# Substitutions in an antibody Fv modelled against ribosomal protein uL22

The target is the large ribosomal subunit protein uL22 from the Terrabacteria group: MEAKAVTKYIGISATKMRYVVELVKDKKVEDAVNLLSLTPKYAAVYVKKAIQSAAANASNNLKIKEDDLFISKIYVTQGPTQKRFRPRARGRADRERKRSSHLFVWVSDGKTEEVKKIGSKSKS

The starting binder comprises heavy (HC) and light (LC) chain variable domains: VH: EVQLQQSGPELVKPGASVKMSCKASGYTSKYYFMHWVKQKPGQGLEWIGFIISGAPVIKYNEKFKGKATLTSDKSSSTAYMELSSLTSKDSAVYYCARLRLPDSPENYWGQGTTLTVSS VL: DVLMTQTPLSLPVSLGDQASISCRSSQSLDDDDFELLIEWYLQKPGQSPKLLIYKVSNRASGVPDRFSGSGSGTDFTLKISRVEAEDLGVYYCFQEVFFLFTFGGGTKLEIK

In silico complex, binder last:
């Protein structure tokens, strides 16, 4: 059974997000949340929140215990890029680019369900 | 206060392997970054890699891939580093360090383990 | 590969002088929304390194206000406004780029 969370328009480049995402691929949700809380990166805050949202969706909608969840799929796509101006005091550095990204997270209990129409797999 | 206690000095022959330890005590969480750092006598500091205990994520300086192997045992709050195929170039003091966390400027270093590789 | 070039290698001073130590990164440490992760350490003979400055300019606990850090992009500086005897030793800059960490080559601060 799987649950999903999507966070769009994160004000961090896809490249920077991917470095943090690589830390948590295939980890249990509990472990991922804890290691992200210790990770000194802005991107870690967004990745943690997205994982927690996916876990909450699994718990609320599918009745799966968080202890049983792991990150089954996670990836980042590039979002819109904006050009911005900085104060004139910097001379030739008056223009810069503001990158963004979209984050996609699935969590699963590891049970092989061929059909999604049941919604919840928990039997306990 | 967090303290990092490293294993004692090692004297080994070329070609051998050595495994040194770094035990954390005091107020320690289940999950932490543990870095390892090399310092040859009279020389600077060189980052080897880190391990995140509990759900091991390991990153190595490319120079040390194949030379160093990082492991941890979260039940004992101990991190380990194994160095293989030792040569005289591996003679150094090796530090473990718990470096700065997102919400804390705190930074903890072990006392160092001296490794001497001699024929 | 991220390289740190630290200068000078040796910095002889008189007590009370101002000292300035530079680090240059081979890659820019700035980004659109990112705080820089440059740290400065002092190592005295026979001791483990001690953290002085984190996030470019923040002093660690117990570090006197005569130490200041600054910089952006590729260029970073540690300044000591009035050198005291307890400040002598080897200074290292330390950076992180994408979970890869690098020390500068070190600067020995010594009495001339």
């Amino acid at each position: 059974m799987e649950a999903k969370a999507v966070t769009k328009y994160i004000g961090i480049s896809a490249t920077k997000m991917r470095y943090v995402v690589e830390l948590v691929k295939d980890k249990k949700v509990e472990d991922a949340v804890n290691l992200l809380s210790l990770t000194p990166k802005y991107a870690a805050v967004y990745v943690k929140k997205a994982i927690q949202s996916a876990a909450a969706n699994a718990s609320n909608n599918l009745k799966i215990k968080e202890d049983d969840l792991f990150i089954s799929k996670i990836y980042v796509t590039q979002g819109p890029t904006q050009k911005r101006f900085r104060p004139r005091a910097r001379g030739r550095a008056d223009r810069e680019r503001k990158r963004s990204s979209h984050l996609f997270v699935w969590v699963s209990d590891g049970k092989t369900e061929e059909v999604k129409k049941i919604g919840s797999k928990s039997k306990s | 206060e967090v303290q990092l206690q490293q294993s004692g000095p090692e004297l080994v022959k070329p070609g051998a392997s050595v495994k040194m330890s770094c035990k954390a005590s005091g107020y320690t969480s289940k999950y932490y970054f543990m870095h390892w750092v090399k310092q040859k006598p009279g020389q600077g500091l060189e980052w080897i890699g880190f391990i995140i205990s509990g759900a091991p994520v390991i990153k190595y300086n490319e120079k040390f891939k194949g030379k160093a192997t990082l492991t941890s045992d979260k039940s004992s709050s101990t991190a380990y580093m194994e160095l293989s195929s030792l040569t005289s170039k591996d003679s150094a003091v090796y530090y473990c360090a718990r470096l700065r966390l997102p919400d804390s400027p705190e930074n903890y270093w072990g006392q160092g383990t001296t490794l001497t590789v001699s024929s | 590969d991220v390289l740190m070039t630290q200068t000078p290698l040796s910095l002889p001073v008189s007590l009370g002088d101002q000292a300035s130590i530079s680090c240059r990164s081979s890659q820019s440490l700035d980004d659109d929304d990112f705080e820089l992760l440059i740290e400065w350490y002092l190592q005295k003979p026979g001791q483990s390194p001690k953290l002085l400055i984190y996030k470019v300019s923040n002093r660690a606990s117990g570090v006197p206000d005569r130490f200041s850090g600054s910089g952006s992009g590729t260029d970073f500086t540690l300044k000591i406004s009035r050198v005291e005897a307890e400040d002598l030793g080897v200074y290292y800059c330390f950076q992180e780029v994408f979970f890869l960490f690098t020390f500068g080559g070190g600067t020995k601060l010594e009495i001339k």

The site combines a hydrophobic helical surface (Y19, V20, L23, L35, L38) with lysines (K16, K27, K41) and the acidic D31. Numbering is sequential along each chain. Binder residues carry HC or LC, and unprefixed residues are the target's. All structures and binding effects are model predictions, which experiments might not reproduce.

## HC G to E at position 54; LC I to L at position 38 and F to D at position 98

HC G54 and LC I38 have no steady target contact, while LC F98 rests against Y19. The sequence containing these substitutions is predicted to bind more tightly and becomes the working design.

LC D98 keeps that packing and adds a hydrogen bond to Y19. HC E54 grazes D31, LC L38 remains uninvolved, and the HC P56 backbone gains a hydrogen bond to K27. The two bonds may explain the gain, though no substitution is isolated.

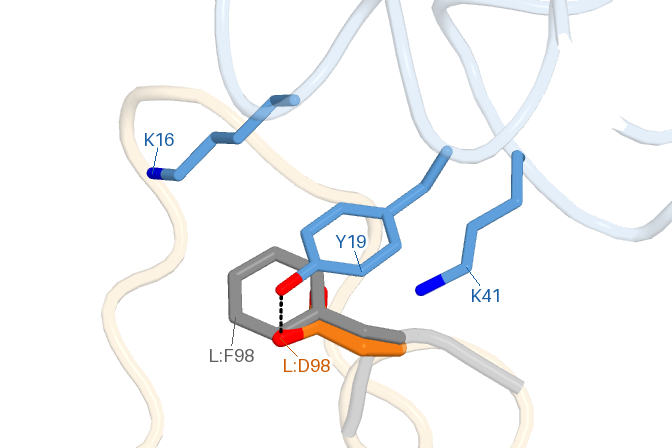
LC F to D at position 98 near K16, Y19 and K41, with the old side chain gray, the new orange and target residues blue. Only one of the repeated predictions is pictured each time, with dashes for its possible hydrogen bonds; the discussion ignores those that don't recur across predictions.

## HC V to I at position 57; LC F to D at position 34

HC V57 packs against L23, and LC F34 has no stable contact. With both substitutions in place, the binder is predicted to fall far below the working design, and neither is kept.

HC I57 still meets L23, and LC D34 reaches K41 and the Y42 backbone. However, the pose shifts and HC P56 loses its bond to K27, perhaps because isoleucine is too bulky here.

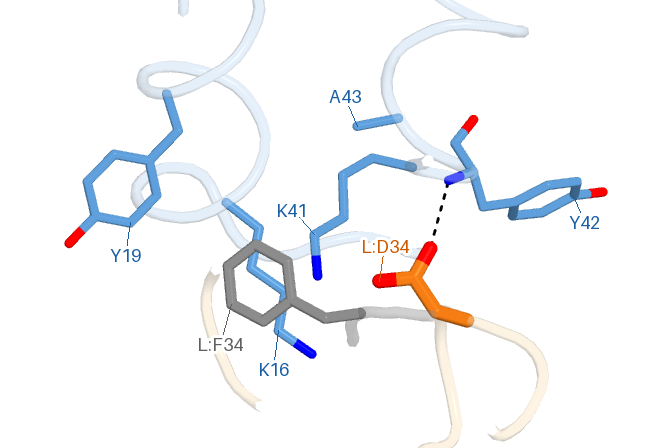
LC F to D at position 34, with K16, Y19, K41 and Y42.

## HC F to Y at position 33 and S to P at position 53; LC F to D at position 34

HC F33 lies against L38, whereas HC S53 and LC F34 make no lasting contact. These substitutions leave a stronger predicted binder, and all are carried forward.

HC Y33 preserves the packing while its hydroxyl allows a hydrogen bond to T39. HC P53 stays off the target, and LC D98 loses its bond to Y19. LC D34 again packs against K41 and bonds to the Y42 backbone, suggesting that it was not, by itself, the previous design's problem.

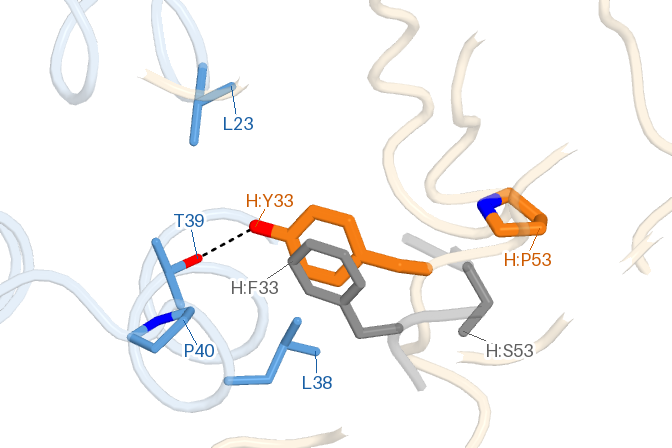
HC F to Y at position 33 and S to P at position 53, with L23, L38, T39 and P40.

## HC A to R at position 55 and P to M at position 102; LC D to L at position 98

HC A55 touches K27 and HC P102 touches P40, while LC D98 packs against Y19 and pairs with K16. Against the target, this variant is predicted to perform far worse and is discarded.

HC R55 forms a salt bridge with D31 but approaches the positive K28, and HC M102 covers T39 and P40. LC L98 cannot pair with K16, and the HC P56 bond to K27 disappears. These losses plausibly outweigh the additions.

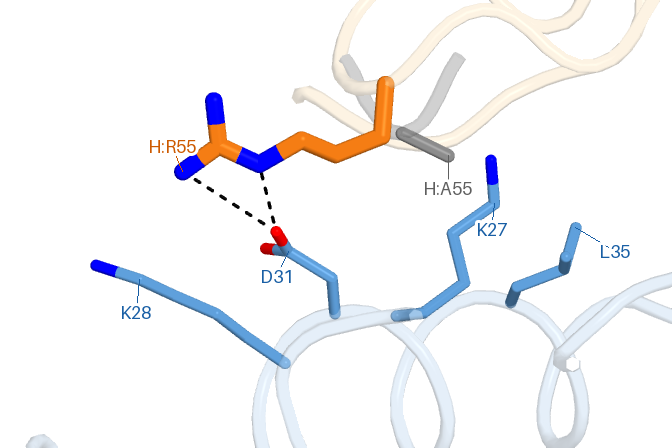
HC A to R at position 55, with K27, K28, D31 and L35.

## HC A to Q at position 55 and V to W at position 57; LC D to M at position 34

HC A55 meets K27, HC V57 meets L23, and LC D34 holds K41 and the Y42 backbone. The resulting sequence is expected to bind much more loosely and is dropped.

HC Q55 bonds to K27 and HC W57 stays on L23, but LC M34 disengages. The pose shifts, separating HC Y31 from N34 and breaking its bond to D31. Added bulk and the missing aspartate may both contribute.

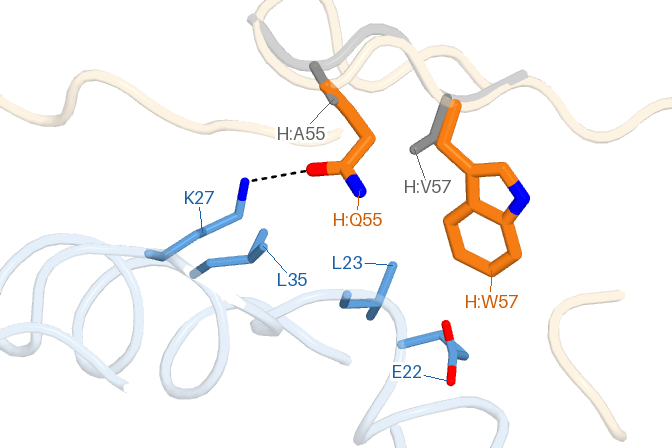
HC A to Q at position 55 and V to W at position 57 near L23 and K27, with the old binder overlaid on the new pose.

## HC Y to L at position 31 and Y to I at position 32; LC D to N at position 34

HC Y31 bonds to D31 and packs against D31 and N34. HC Y32 brushes L38, and LC D34 engages K41 and Y42. With these replacements, the binder is predicted to underperform badly, so the working design stands.

HC I32 still brushes L38, but HC L31 loses steady contact and LC N34 only grazes Y42. Two polar anchors are probably lost together.

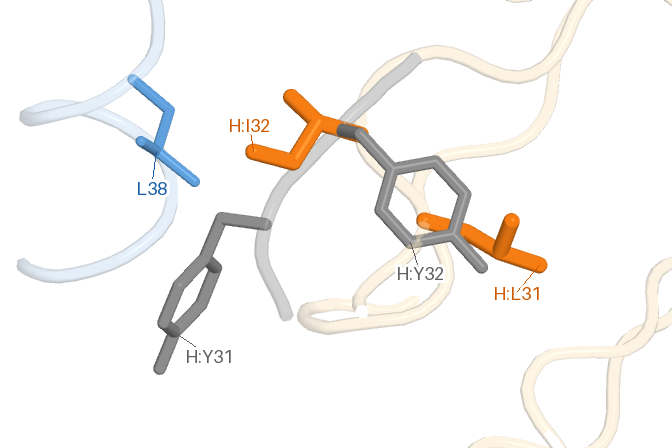
HC Y to L at position 31 and Y to I at position 32 near L38, with the old binder overlaid on the new pose.

## HC L to N at position 101 and D to K at position 103

HC L101 scarcely reaches L38, and HC D103 has no steady partner. The pair yields a stronger predicted binder, which becomes the working design.

Both new residues pack against L38, and HC K103 also reaches S37, possibly through its long aliphatic stem. LC D33 gains a salt bridge with K16. Closer seating of the HC loop is a likely benefit.

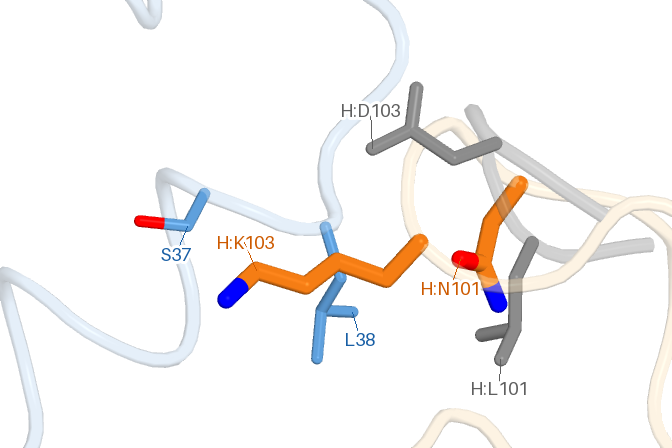
HC L to N at position 101 and D to K at position 103, with S37 and L38.

## HC A to L at position 55 and V to I at position 57

HC A55 sits against K27, and HC V57 against L23. This variant is computed to perform worse than the working design and is set aside.

HC L55 extends to D31 and L35, and HC I57 adds K27. Packing increases, so the contacts do not explain the decline.

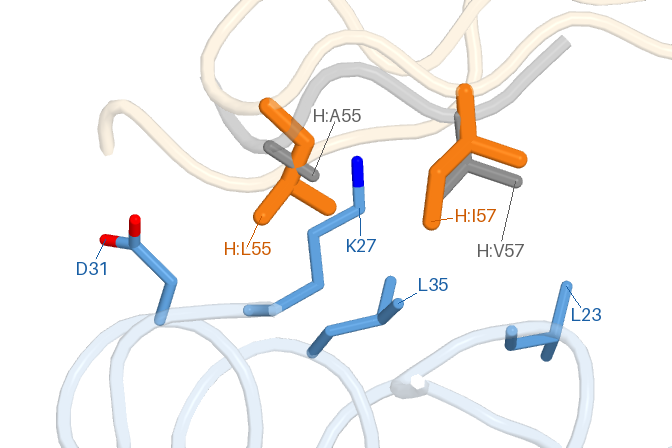
HC A to L at position 55 and V to I at position 57, with L23, K27, D31 and L35.

## HC A to D at position 55; LC F to H at position 99

HC A55 touches K27, while LC F99 spans Y19, V20, L23, T39 and K41. The substituted sequence is predicted to bind far more loosely and is not retained.

No reliable pose emerges, so new contacts are unknown. Polar histidine may suit this largely hydrophobic patch poorly, although HC D55 could also be responsible.

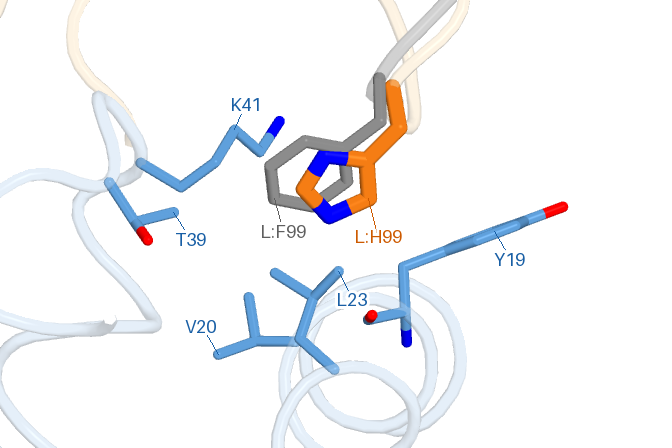
LC F to H at position 99, with Y19, V20, L23, T39 and K41.

## HC I to V at position 52 and N to S at position 107

Neither original residue contacts the target steadily here. With both replaced, the binder roughly matches the working design in predicted strength and does not displace it.

HC V52 reaches L35, HC S107 remains uninvolved, and LC D98 replaces LC D33 as the partner of K16. These small changes appear to balance.

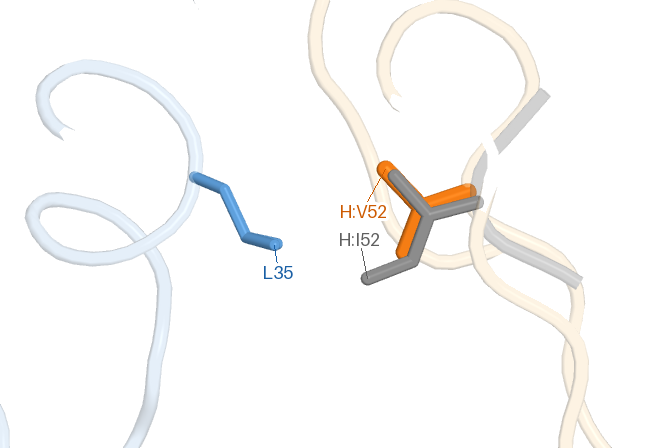
HC I to V at position 52, with L35.

## HC A to P at position 55 and N to L at position 101; LC D to I at position 33

HC A55 meets K27 and HC N101 meets L38, while LC D33 packs against I12 and pairs with K16 and K98. The substitutions leave a much weaker predicted binder and are discarded.

HC P55 holds K27, and LC I33 touches I12 and Y42 but cannot form salt bridges. HC L101 disengages, and HC P102 leaves T39 and P40. Lost charge pairing and looser packing probably both matter.

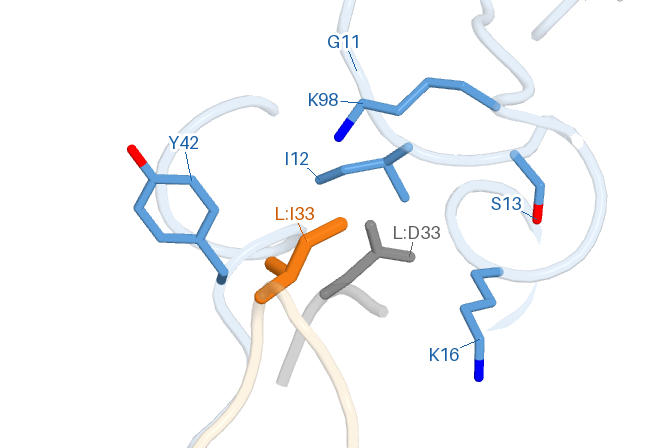
LC D to I at position 33, with I12, K16, Y42 and K98.

## HC Y to R at position 31 and N to P at position 101; LC D to N at position 34

HC Y31 engages D31 and N34, HC N101 touches L38, and LC D34 holds K41 and Y42. This variant is expected to perform far worse, and the working design is unchanged.

HC R31 packs against N34 and L38 without pairing with D31. HC P101 loses contact, and LC N34 makes only glancing ones. Several anchors seem to weaken at once.

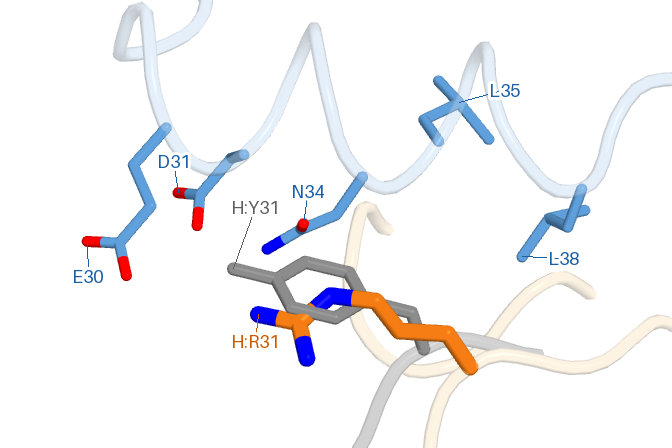
HC Y to R at position 31, with E30, D31, N34 and L38.

## HC E to A at position 54 and P to F at position 102; LC D to W at position 32

HC E54 and LC D32 lie near like charges, D31 and E96 respectively, while HC P102 covers L38, T39 and P40. The new sequence is predicted to bind much more loosely and is dropped.

HC A54 grazes D31, LC W32 finds no steady partner, and HC F102 retains only P40. HC N101 leaves L38, and LC D33 loses its salt bridge with K16. These losses apparently exceed any relief from repulsion.

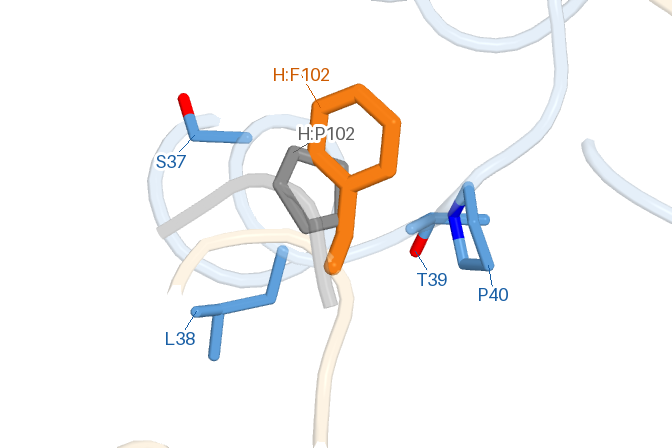
HC P to F at position 102, with S37, L38, T39 and P40.

## HC Y to D at position 31 and P to G at position 102; LC D to Y at position 34

HC Y31 contacts D31 and N34, HC P102 spans L38 to P40, and LC D34 engages K41 and Y42. With these substitutions, the binder is predicted to trail the working design by a wide margin, and none is kept.

The pose shifts, HC D31 packs only against L38, and HC G102 and LC Y34 barely reach the target. Flexible glycine may loosen the loop, while the lost hydrogen bonds probably add to the cost.

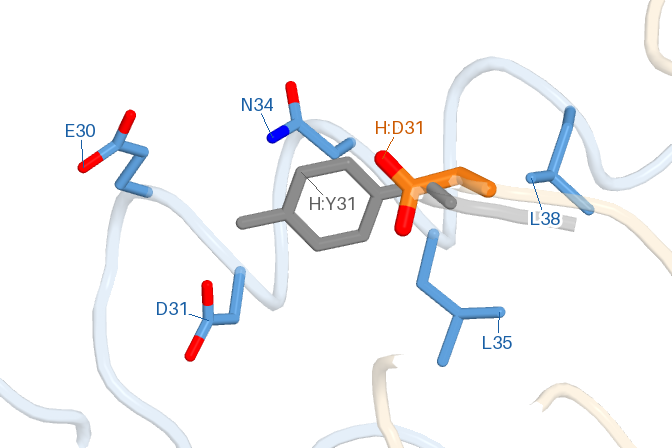
HC Y to D at position 31, with E30, D31, N34 and L38.

## The final design

The best design is the one completed by HC N101 and HC K103. It also carries the substituted HC Y33, HC P53, HC E54, LC D34, LC L38 and LC D98, and is predicted to bind far better than the start, with a confidently modelled interface.

Its sequence is: VH: EVQLQQSGPELVKPGASVKMSCKASGYTSKYYYMHWVKQKPGQGLEWIGFIIPEAPVIKYNEKFKGKATLTSDKSSSTAYMELSSLTSKDSAVYYCARLRNPKSPENYWGQGTTLTVSS VL: DVLMTQTPLSLPVSLGDQASISCRSSQSLDDDDDELLLEWYLQKPGQSPKLLIYKVSNRASGVPDRFSGSGSGTDFTLKISRVEAEDLGVYYCFQEVDFLFTFGGGTKLEIK

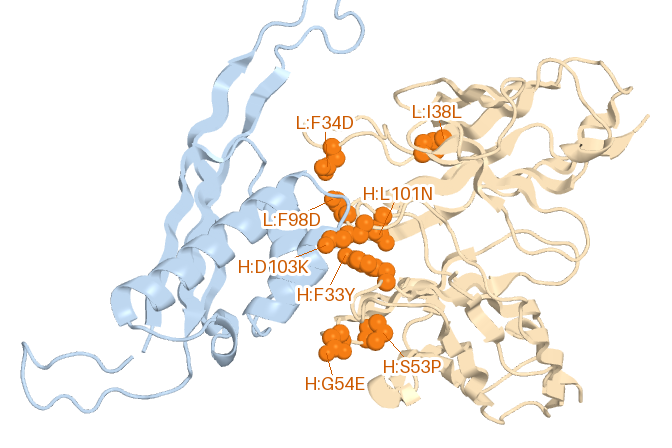
The final complex, with the target pale blue, the binder pale orange and substituted side chains as orange spheres.

## What the target wants from a binder

The predictions favor aromatic anchors: LC F99 on the patch around Y19 and L23, HC Y31 hydrogen-bonded to D31, and HC Y33 against L38 and T39. They favor compact, rigid HC P102 over L38 to P40, flanked by HC N101 and HC K103. The lysine-rich edge suits acidic residues, with LC D31 and LC D33 pairing with K16, LC E96 pairing with K41, and LC D34 bonding to the Y42 backbone.

They disfavor enlarging HC A55 or HC V57, replacing the aromatic anchors or HC P102, and neutralizing LC D33 or LC D34, even where new contacts appear. Because substitutions were always made in groups, these preferences remain inferences.